Designing a minibinder against a DUF1579 domain-containing protein

The target is a DUF1579 domain-containing protein from Opitutaceae, possibly a single domain of it. The site combines hydrophobic side chains on its strands with neighboring loops that carry both nonpolar and charged residues. Every structure and binding effect described here is inferred by computation, not observed.

Target sequence: MTTATSHENSDRAPCADMPSESPGQEHEWLQQFVGEWDLELEIDCGPGRSPMKSRGHERARIFGGFWLESEGRNEDFPYVCRLMLGYDRRQRCYVGTWMDSMSSHLWHYRGTVDATGRILTLETEGPFPPGPDGGLSKFREVTEFKSKDHRVFTSSRWNERGEWQQMVRIDFRRRASA

Starting binder, 77 residues: MDEEEAIKLFIELYERIIKKMGLPDEYIEQAKEEVKKDPKFALLFIFELYLYYGYIPPEFDEELEKVKDELRKLFKK

The two are predicted to dock like this:
């Protein structure tokens, strides 16, 4: 015969009151980034000039089910960077951080994936270059998946003319096995 | 061109660019220090100018291309 003690113990485990959130569609969407990628970087050098090109490598994985974690490096000169990207279900947006070996500024991202499920747009602010009156500059960074093995990244700065000015393009191509 | 000559050309060019752009002298001292540790930093500092400022005065274009080419030749396998 069950008593109040039996119902109390069997119905109320500590795990039943713990956070029970599981990764969802938006977290699963980040799986497309997982793997090893070769990067072809093009930096805009101004009107009428050829871009400065370089090569890089990125390794990305899912950390803890909810988060994309990536490590990148340039292969022509000493440069490393790291991205942590997730989806905040309460805020209904992608959120993350980015850092590199050139400064102590921690970049914070917020963004969304479009209706096609192929384009991620992240926005951030930072002090390089300085914005108007010495404040922060605004950046919009767009990733478009062309296929499971090829994505294009661009970074654009909001300029003094009220226009998004593309600064960087990176083609990410999934690394072929040796 | 050997490595010492290429580094000297880079530093002299970078100093003139930084001064022309009105950027802090600290950038020049950082470049001198880091390039001594690893000359590949010279390419990073050129990359950074384009990335962070999106513009370098065009009078430096020929010299920049020459320095970039020499540095890349030195760093190829």

At the start, the binder's third helix lies against target Ile43, Met52, Phe77, Pro78 and Met102, while its fourth helix reaches target Arg49 and Met52. Each change is made in the binder, on the running best.

Round 1. Tyr52Val leaves predicted affinity essentially unchanged, and tyrosine stays. The ring rests on target Phe128, whereas valine touches the adjacent Pro129. One nonpolar contact seems able to substitute for another here.

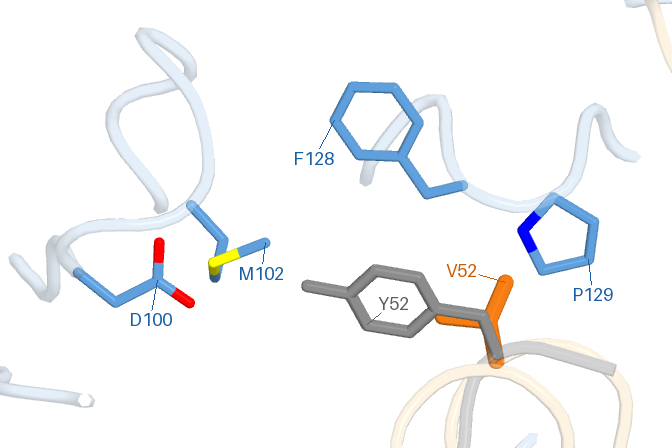
Tyr52Val near target Phe128 and Pro129, with the old side chain gray, the new one orange and target residues blue. Here and below, any dashes link polar atoms that lie close in one sampled model; the discussion ignores those that don't recur across predictions.

Round 2. Phe41Trp scores far below the running best and is dropped. Both rings in the third helix sit against target Pro78, so the contacts do not explain the fall. The larger indole may fit poorly.

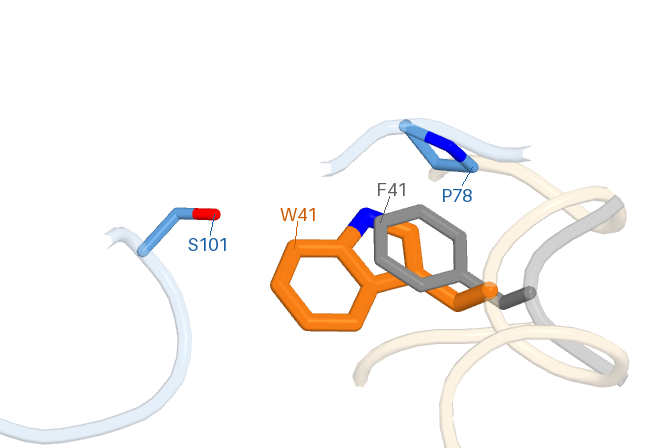
Phe41Trp with target Pro78 and Ser101.

Round 3. Glu65His increases predicted affinity and becomes the running best. In the fourth helix, glutamate has no stable partner, but histidine lies against target Met52, where a flat, largely neutral ring is plausibly more suitable than a carboxylate. Binder Arg72 also gains a salt bridge to target Asp76, while binder Leu44 leaves target Tyr79.

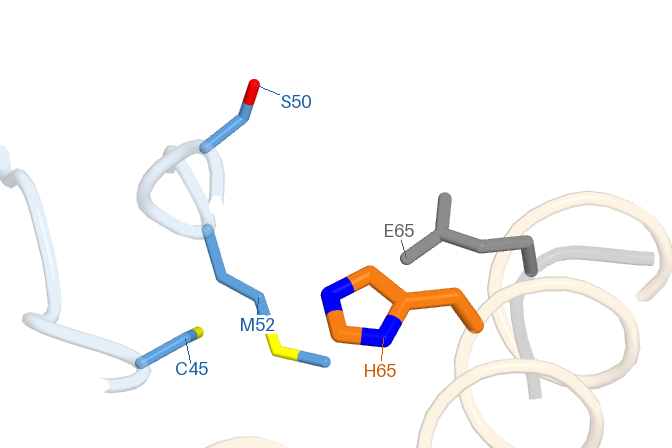
Glu65His with target Cys45, Ser50 and Met52.

Round 4. Tyr27Leu/Lys40Gly/Phe47Val is far inferior by the score and is discarded. Binder position 27, in the second helix, has no lasting target contact either way. Glycine gives up most of lysine's contact with target Phe77 and Pro78. Valine keeps target Ile43, Met52 and Phe77 but misses Lys53 and Ser54, and binder His65 leaves target Met52. The thinner interface is a likely cause, though no single change can be blamed.

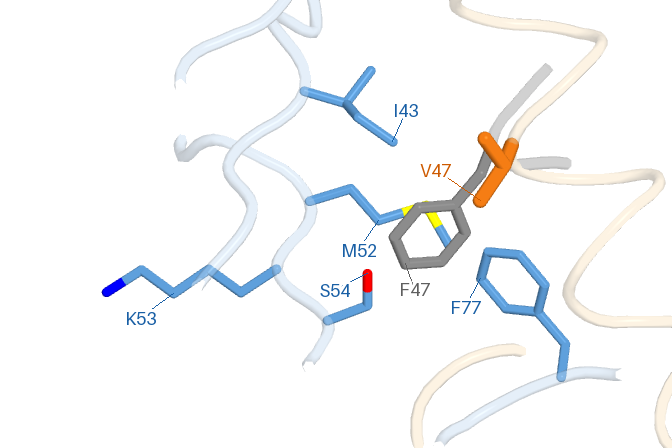
Phe47Val with target Ile43, Met52, Lys53, Ser54 and Phe77.

Round 5. Gly54Met scores level with the running best and is not kept. The glycine, in the loop after the third helix, only grazes the target. Methionine reaches target Arg157, Asn159, Gln165 and Met167, but covering this mostly polar patch with a nonpolar chain apparently adds little.

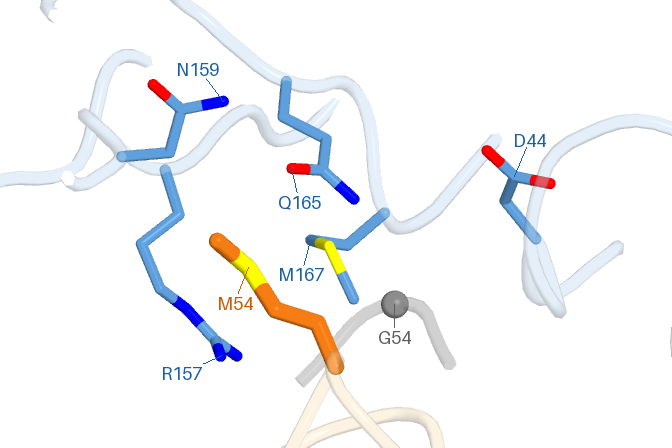
Gly54Met with target Arg157, Asn159, Gln165 and Met167.

Round 6. Leu43Met makes no real difference to predicted affinity, so leucine remains. Methionine preserves the third helix's contact with target Phe77 and extends to Asp76. Meanwhile binder Asp38 loses target Pro78 and binder Lys40 loses target Phe77, so gains and losses may cancel.

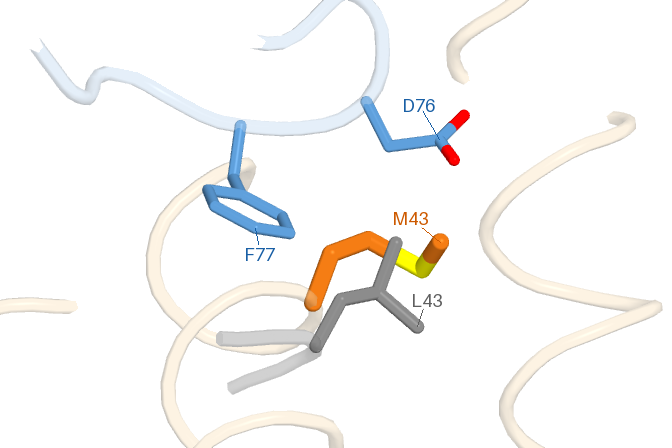
Leu43Met with target Asp76 and Phe77.

Round 7. Pro58Gln scores above the running best and is carried forward. Both residues, at the start of the fourth helix, merely brush target Arg49. The difference appears at binder Tyr55, which now hydrogen-bonds to target Asp44 and lies against Asp44 and Cys45. Removing proline's backbone constraint may let the preceding loop settle onto the target.

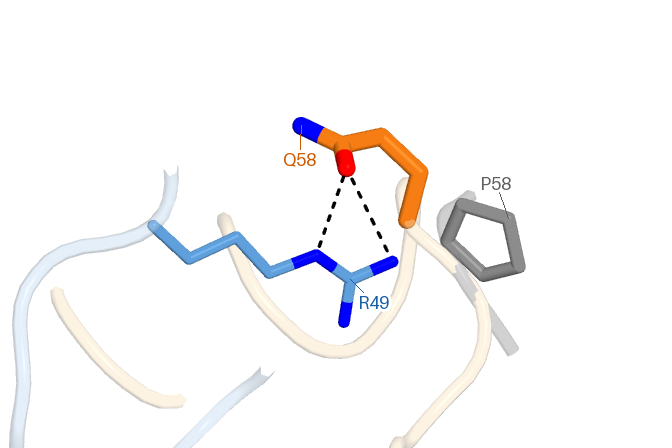
Pro58Gln beside target Arg49.

Round 8. Phe47Met sharply decreases predicted affinity and is rejected. Like valine, methionine retains target Ile43, Met52 and Phe77 but loses Lys53 and Ser54. Binder Leu51 gains target Ile43, while binder His65 loses target Cys45 and its hydrogen bond to the Ser50 backbone. This lone change suggests that hydrophobicity is insufficient at binder position 47 and that a flat ring fits better.

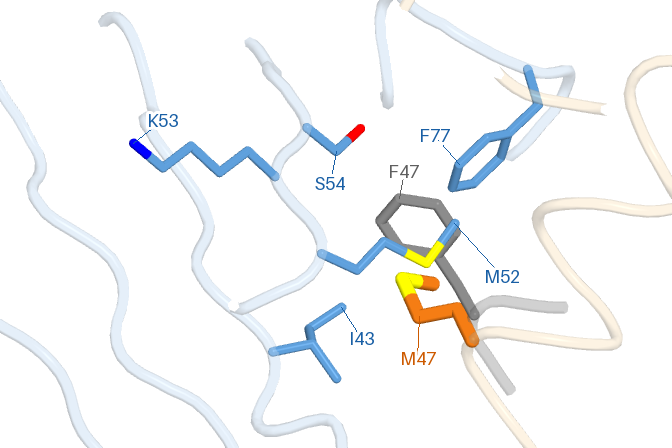
Phe47Met with target Ile43, Met52, Lys53, Ser54 and Phe77.

Round 9. Arg72Lys ties with the running best, and arginine is retained. From the fourth helix, either residue forms a salt bridge with target Asp76 and a hydrogen bond to the Lys53 backbone, so either long cation seems adequate. Binder Leu51 and Tyr53 lose target Val168 and Pro129, respectively, at no evident cost.

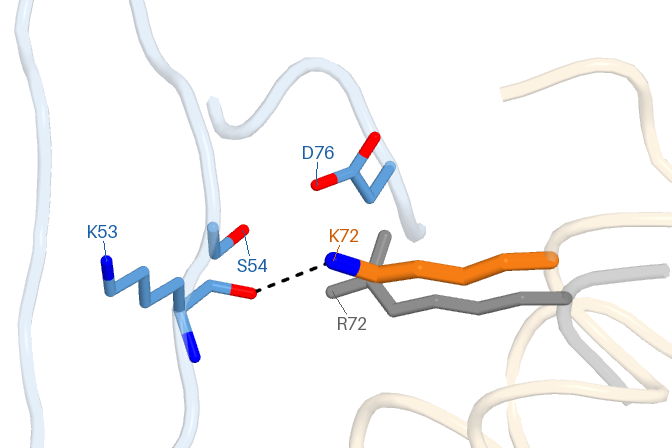
Arg72Lys with target Lys53, Ser54 and Asp76.

Round 10. Asp61Ala is inferior by the score and is set aside. Aspartate in the fourth helix forms a salt bridge with target Arg49, which the short, uncharged alanine hardly reaches. Binder Tyr55 also loses target Asp44 and Cys45, suggesting that the charge pair helps hold this part of the interface together.

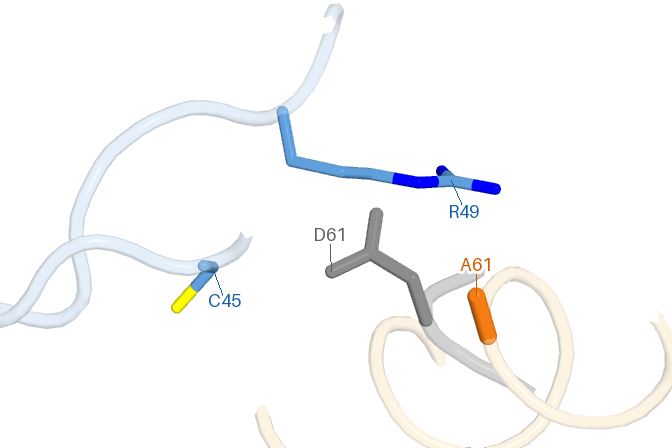
Asp61Ala with target Cys45 and Arg49.

Round 11. Tyr53Phe/Leu64Asp/Lys68Leu scores far below the running best and is not adopted. Phenylalanine keeps tyrosine's contact with target Pro129, but binder positions 64 and 68 both lose touch with target Met52. The binder shifts, gaining contacts with target Ile43 and Arg49 while its Phe47 leaves target Lys53 and its Tyr55 leaves target Asp44. Uncovering Met52 may contribute, but the changes cannot be separated.

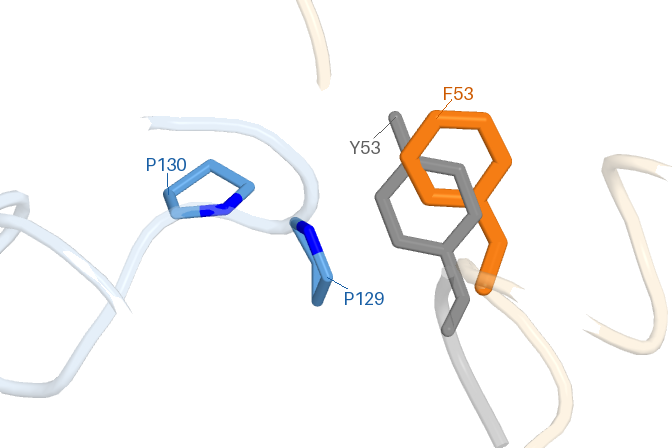
Tyr53Phe with target Pro129 and Pro130.

Round 12. Tyr53Arg brings a large decrease in predicted affinity, so tyrosine stays. At the end of the third helix, the ring rests on target Pro129, whereas arginine forms a salt bridge with target Asp44 and touches Cys45 and Gly46. Binder Tyr52 and Tyr55 take over Pro129, but binder Lys40, Phe47 and Leu51 lose target Pro78, Lys53 and Val168, respectively. The new charge pair apparently fails to repay this rearrangement.

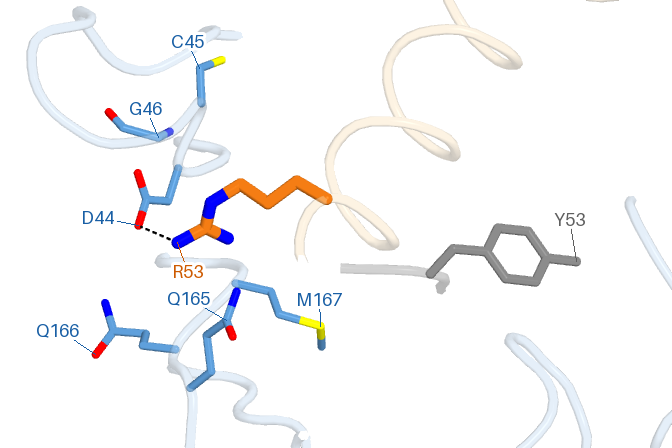
Tyr53Arg with target Asp44, Cys45 and Gly46, the old binder overlaid on the new pose.

Round 13. Leu64Ala scores below the running best and is dropped. Either residue only skims target Met52, yet binder Leu51 and Tyr53 lose target Val168 and Pro129, and binder Tyr55 loses its hydrogen bond to target Asp44. Leucine may support the interface indirectly by bracing the fourth helix.

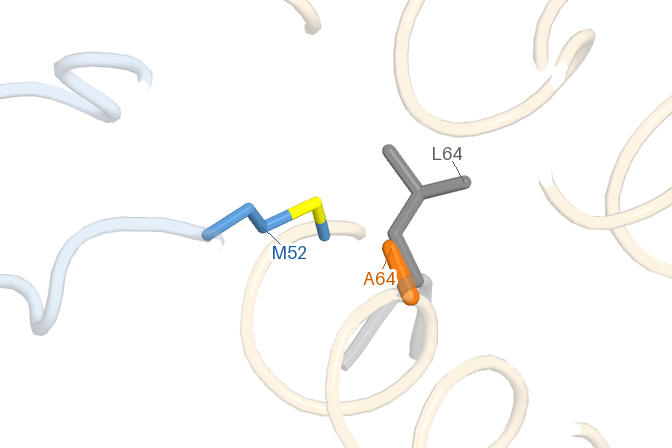
Leu64Ala beside target Met52.

Round 14. Phe47His/Glu48Lys/Lys68Asp is superior by the score, and all three changes enter the running best. Histidine keeps target Ile43, Met52, Phe77 and, unlike valine or methionine, Lys53, though it loses Ser54. This fits a preference for a flat ring. Binder positions 48 and 68 reverse charge while still touching target Met102 and Met52, respectively. Binder Leu51 trades target Val168 for Ile43, and binder Tyr53 leaves target Pro129. These contacts neither clearly explain the gain nor assign it to one change.

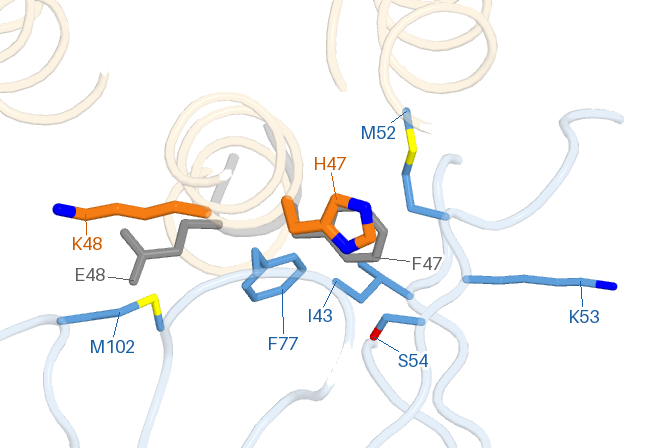
Phe47His and Glu48Lys with target Ile43, Met52, Lys53, Phe77 and Met102.

Round 15. His65Ile is far inferior by the score, and histidine is kept. The imidazole lies against target Cys45, Ser50 and Met52 and hydrogen-bonds to the Ser50 backbone. Isoleucine cannot form that bond and finds no stable contact, and binder Tyr55 loses target Cys45, Gly46 and Pro47. Since glutamate also lacks a partner here, the site seems to favor a ring that can donate a hydrogen bond.

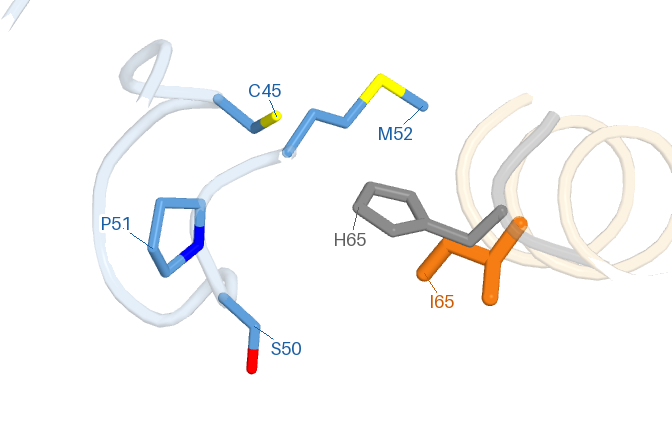
His65Ile with target Cys45, Ser50, Pro51 and Met52.

Round 16. Leu23Lys/Tyr52Met/Arg72Lys leaves predicted affinity about the same and is not carried forward. Binder loop position 23 has no consistent target contact. Methionine gives up tyrosine's hold on target Met102 and Phe128, including a backbone hydrogen bond, and only grazes Pro129 and Pro130. Lys72 keeps the bond to the target Lys53 backbone but loses the Asp76 salt bridge, and binder Tyr55 loses target Cys45, Gly46 and Pro47. Binder Leu43 gains target Asp76, which hardly explains why these losses are tolerated.

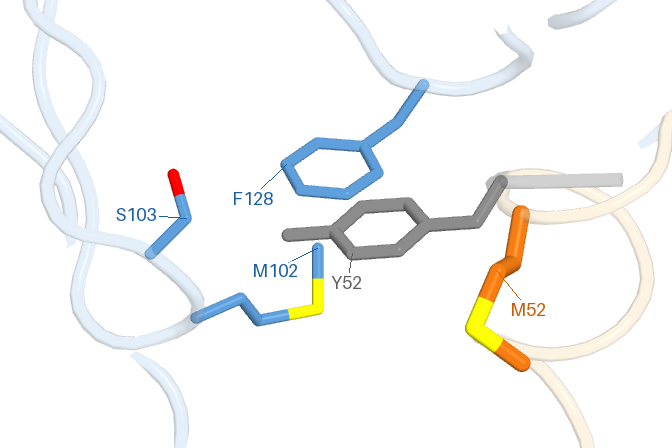
Tyr52Met with target Met102, Ser103 and Phe128.

Round 17. Phe41Leu/Tyr52Arg/Asp61Glu scores far below the running best and is discarded. Leucine still meets target Pro78, and arginine retains target Phe128 and the hydrogen bond to the Met102 backbone, though not the packing against Met102. Glutamate touches target Arg49 without a salt bridge, and binder Gln58 loses its hydrogen bond to that arginine. A weaker hold on Arg49 would agree with round 10, but the other changes may share responsibility.

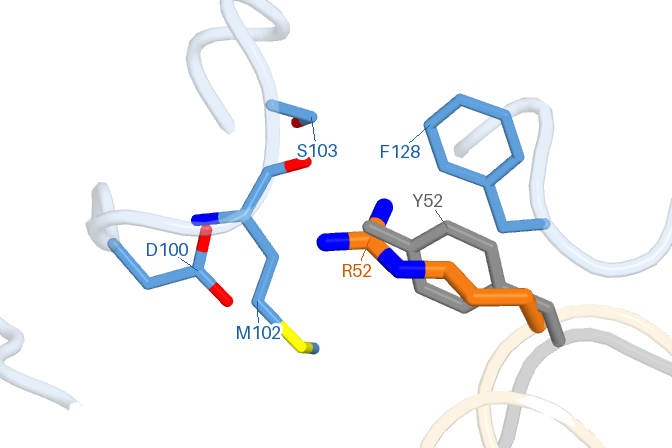
Tyr52Arg with target Asp100, Met102, Ser103 and Phe128.

The best design overall comes from round 14 and carries Phe47His/Glu48Lys/Pro58Gln/Glu65His/Lys68Asp. It scores far above the start, and its interface is predicted with confidence.

Final binder: MDEEEAIKLFIELYERIIKKMGLPDEYIEQAKEEVKKDPKFALLFIHKLYLYYGYIPQEFDEELHKVDDELRKLFKK

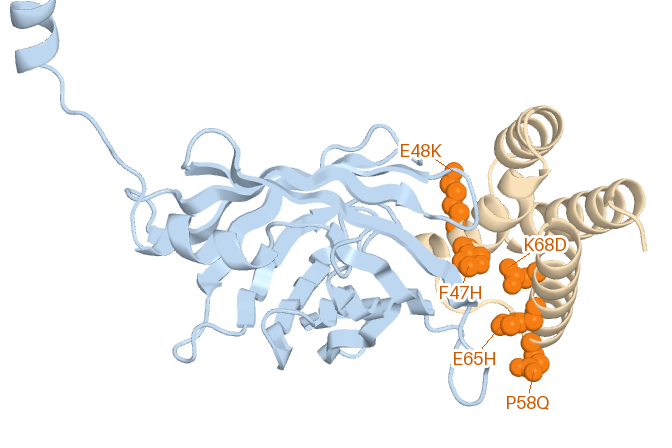
The final complex, with the target pale blue, the binder pale orange and side chains that differ from the start as orange spheres.

The predictions favor a binder that covers target Ile43, Met52 and Phe77 and grips the adjoining loop. They favor a flat ring, histidine or phenylalanine, at binder position 47 and histidine at 65, bonded to the target Ser50 backbone. Aspartate is preferred at 61, paired with target Arg49, and glutamine over proline at 58, apparently helping binder Tyr55 reach target Asp44. Phenylalanine at 41, tyrosine at 53 and leucine at 64 are worth keeping, while Lys48 and Asp68 are supported only together with His47.

There is more latitude at binder position 43 (leucine or methionine), 52 (tyrosine or valine), 54 (glycine or methionine) and 72 (arginine or lysine). The predictions disfavor aliphatic side chains at 47 and 65, tryptophan at 41, arginine at 53, and alanine at 61 or 64.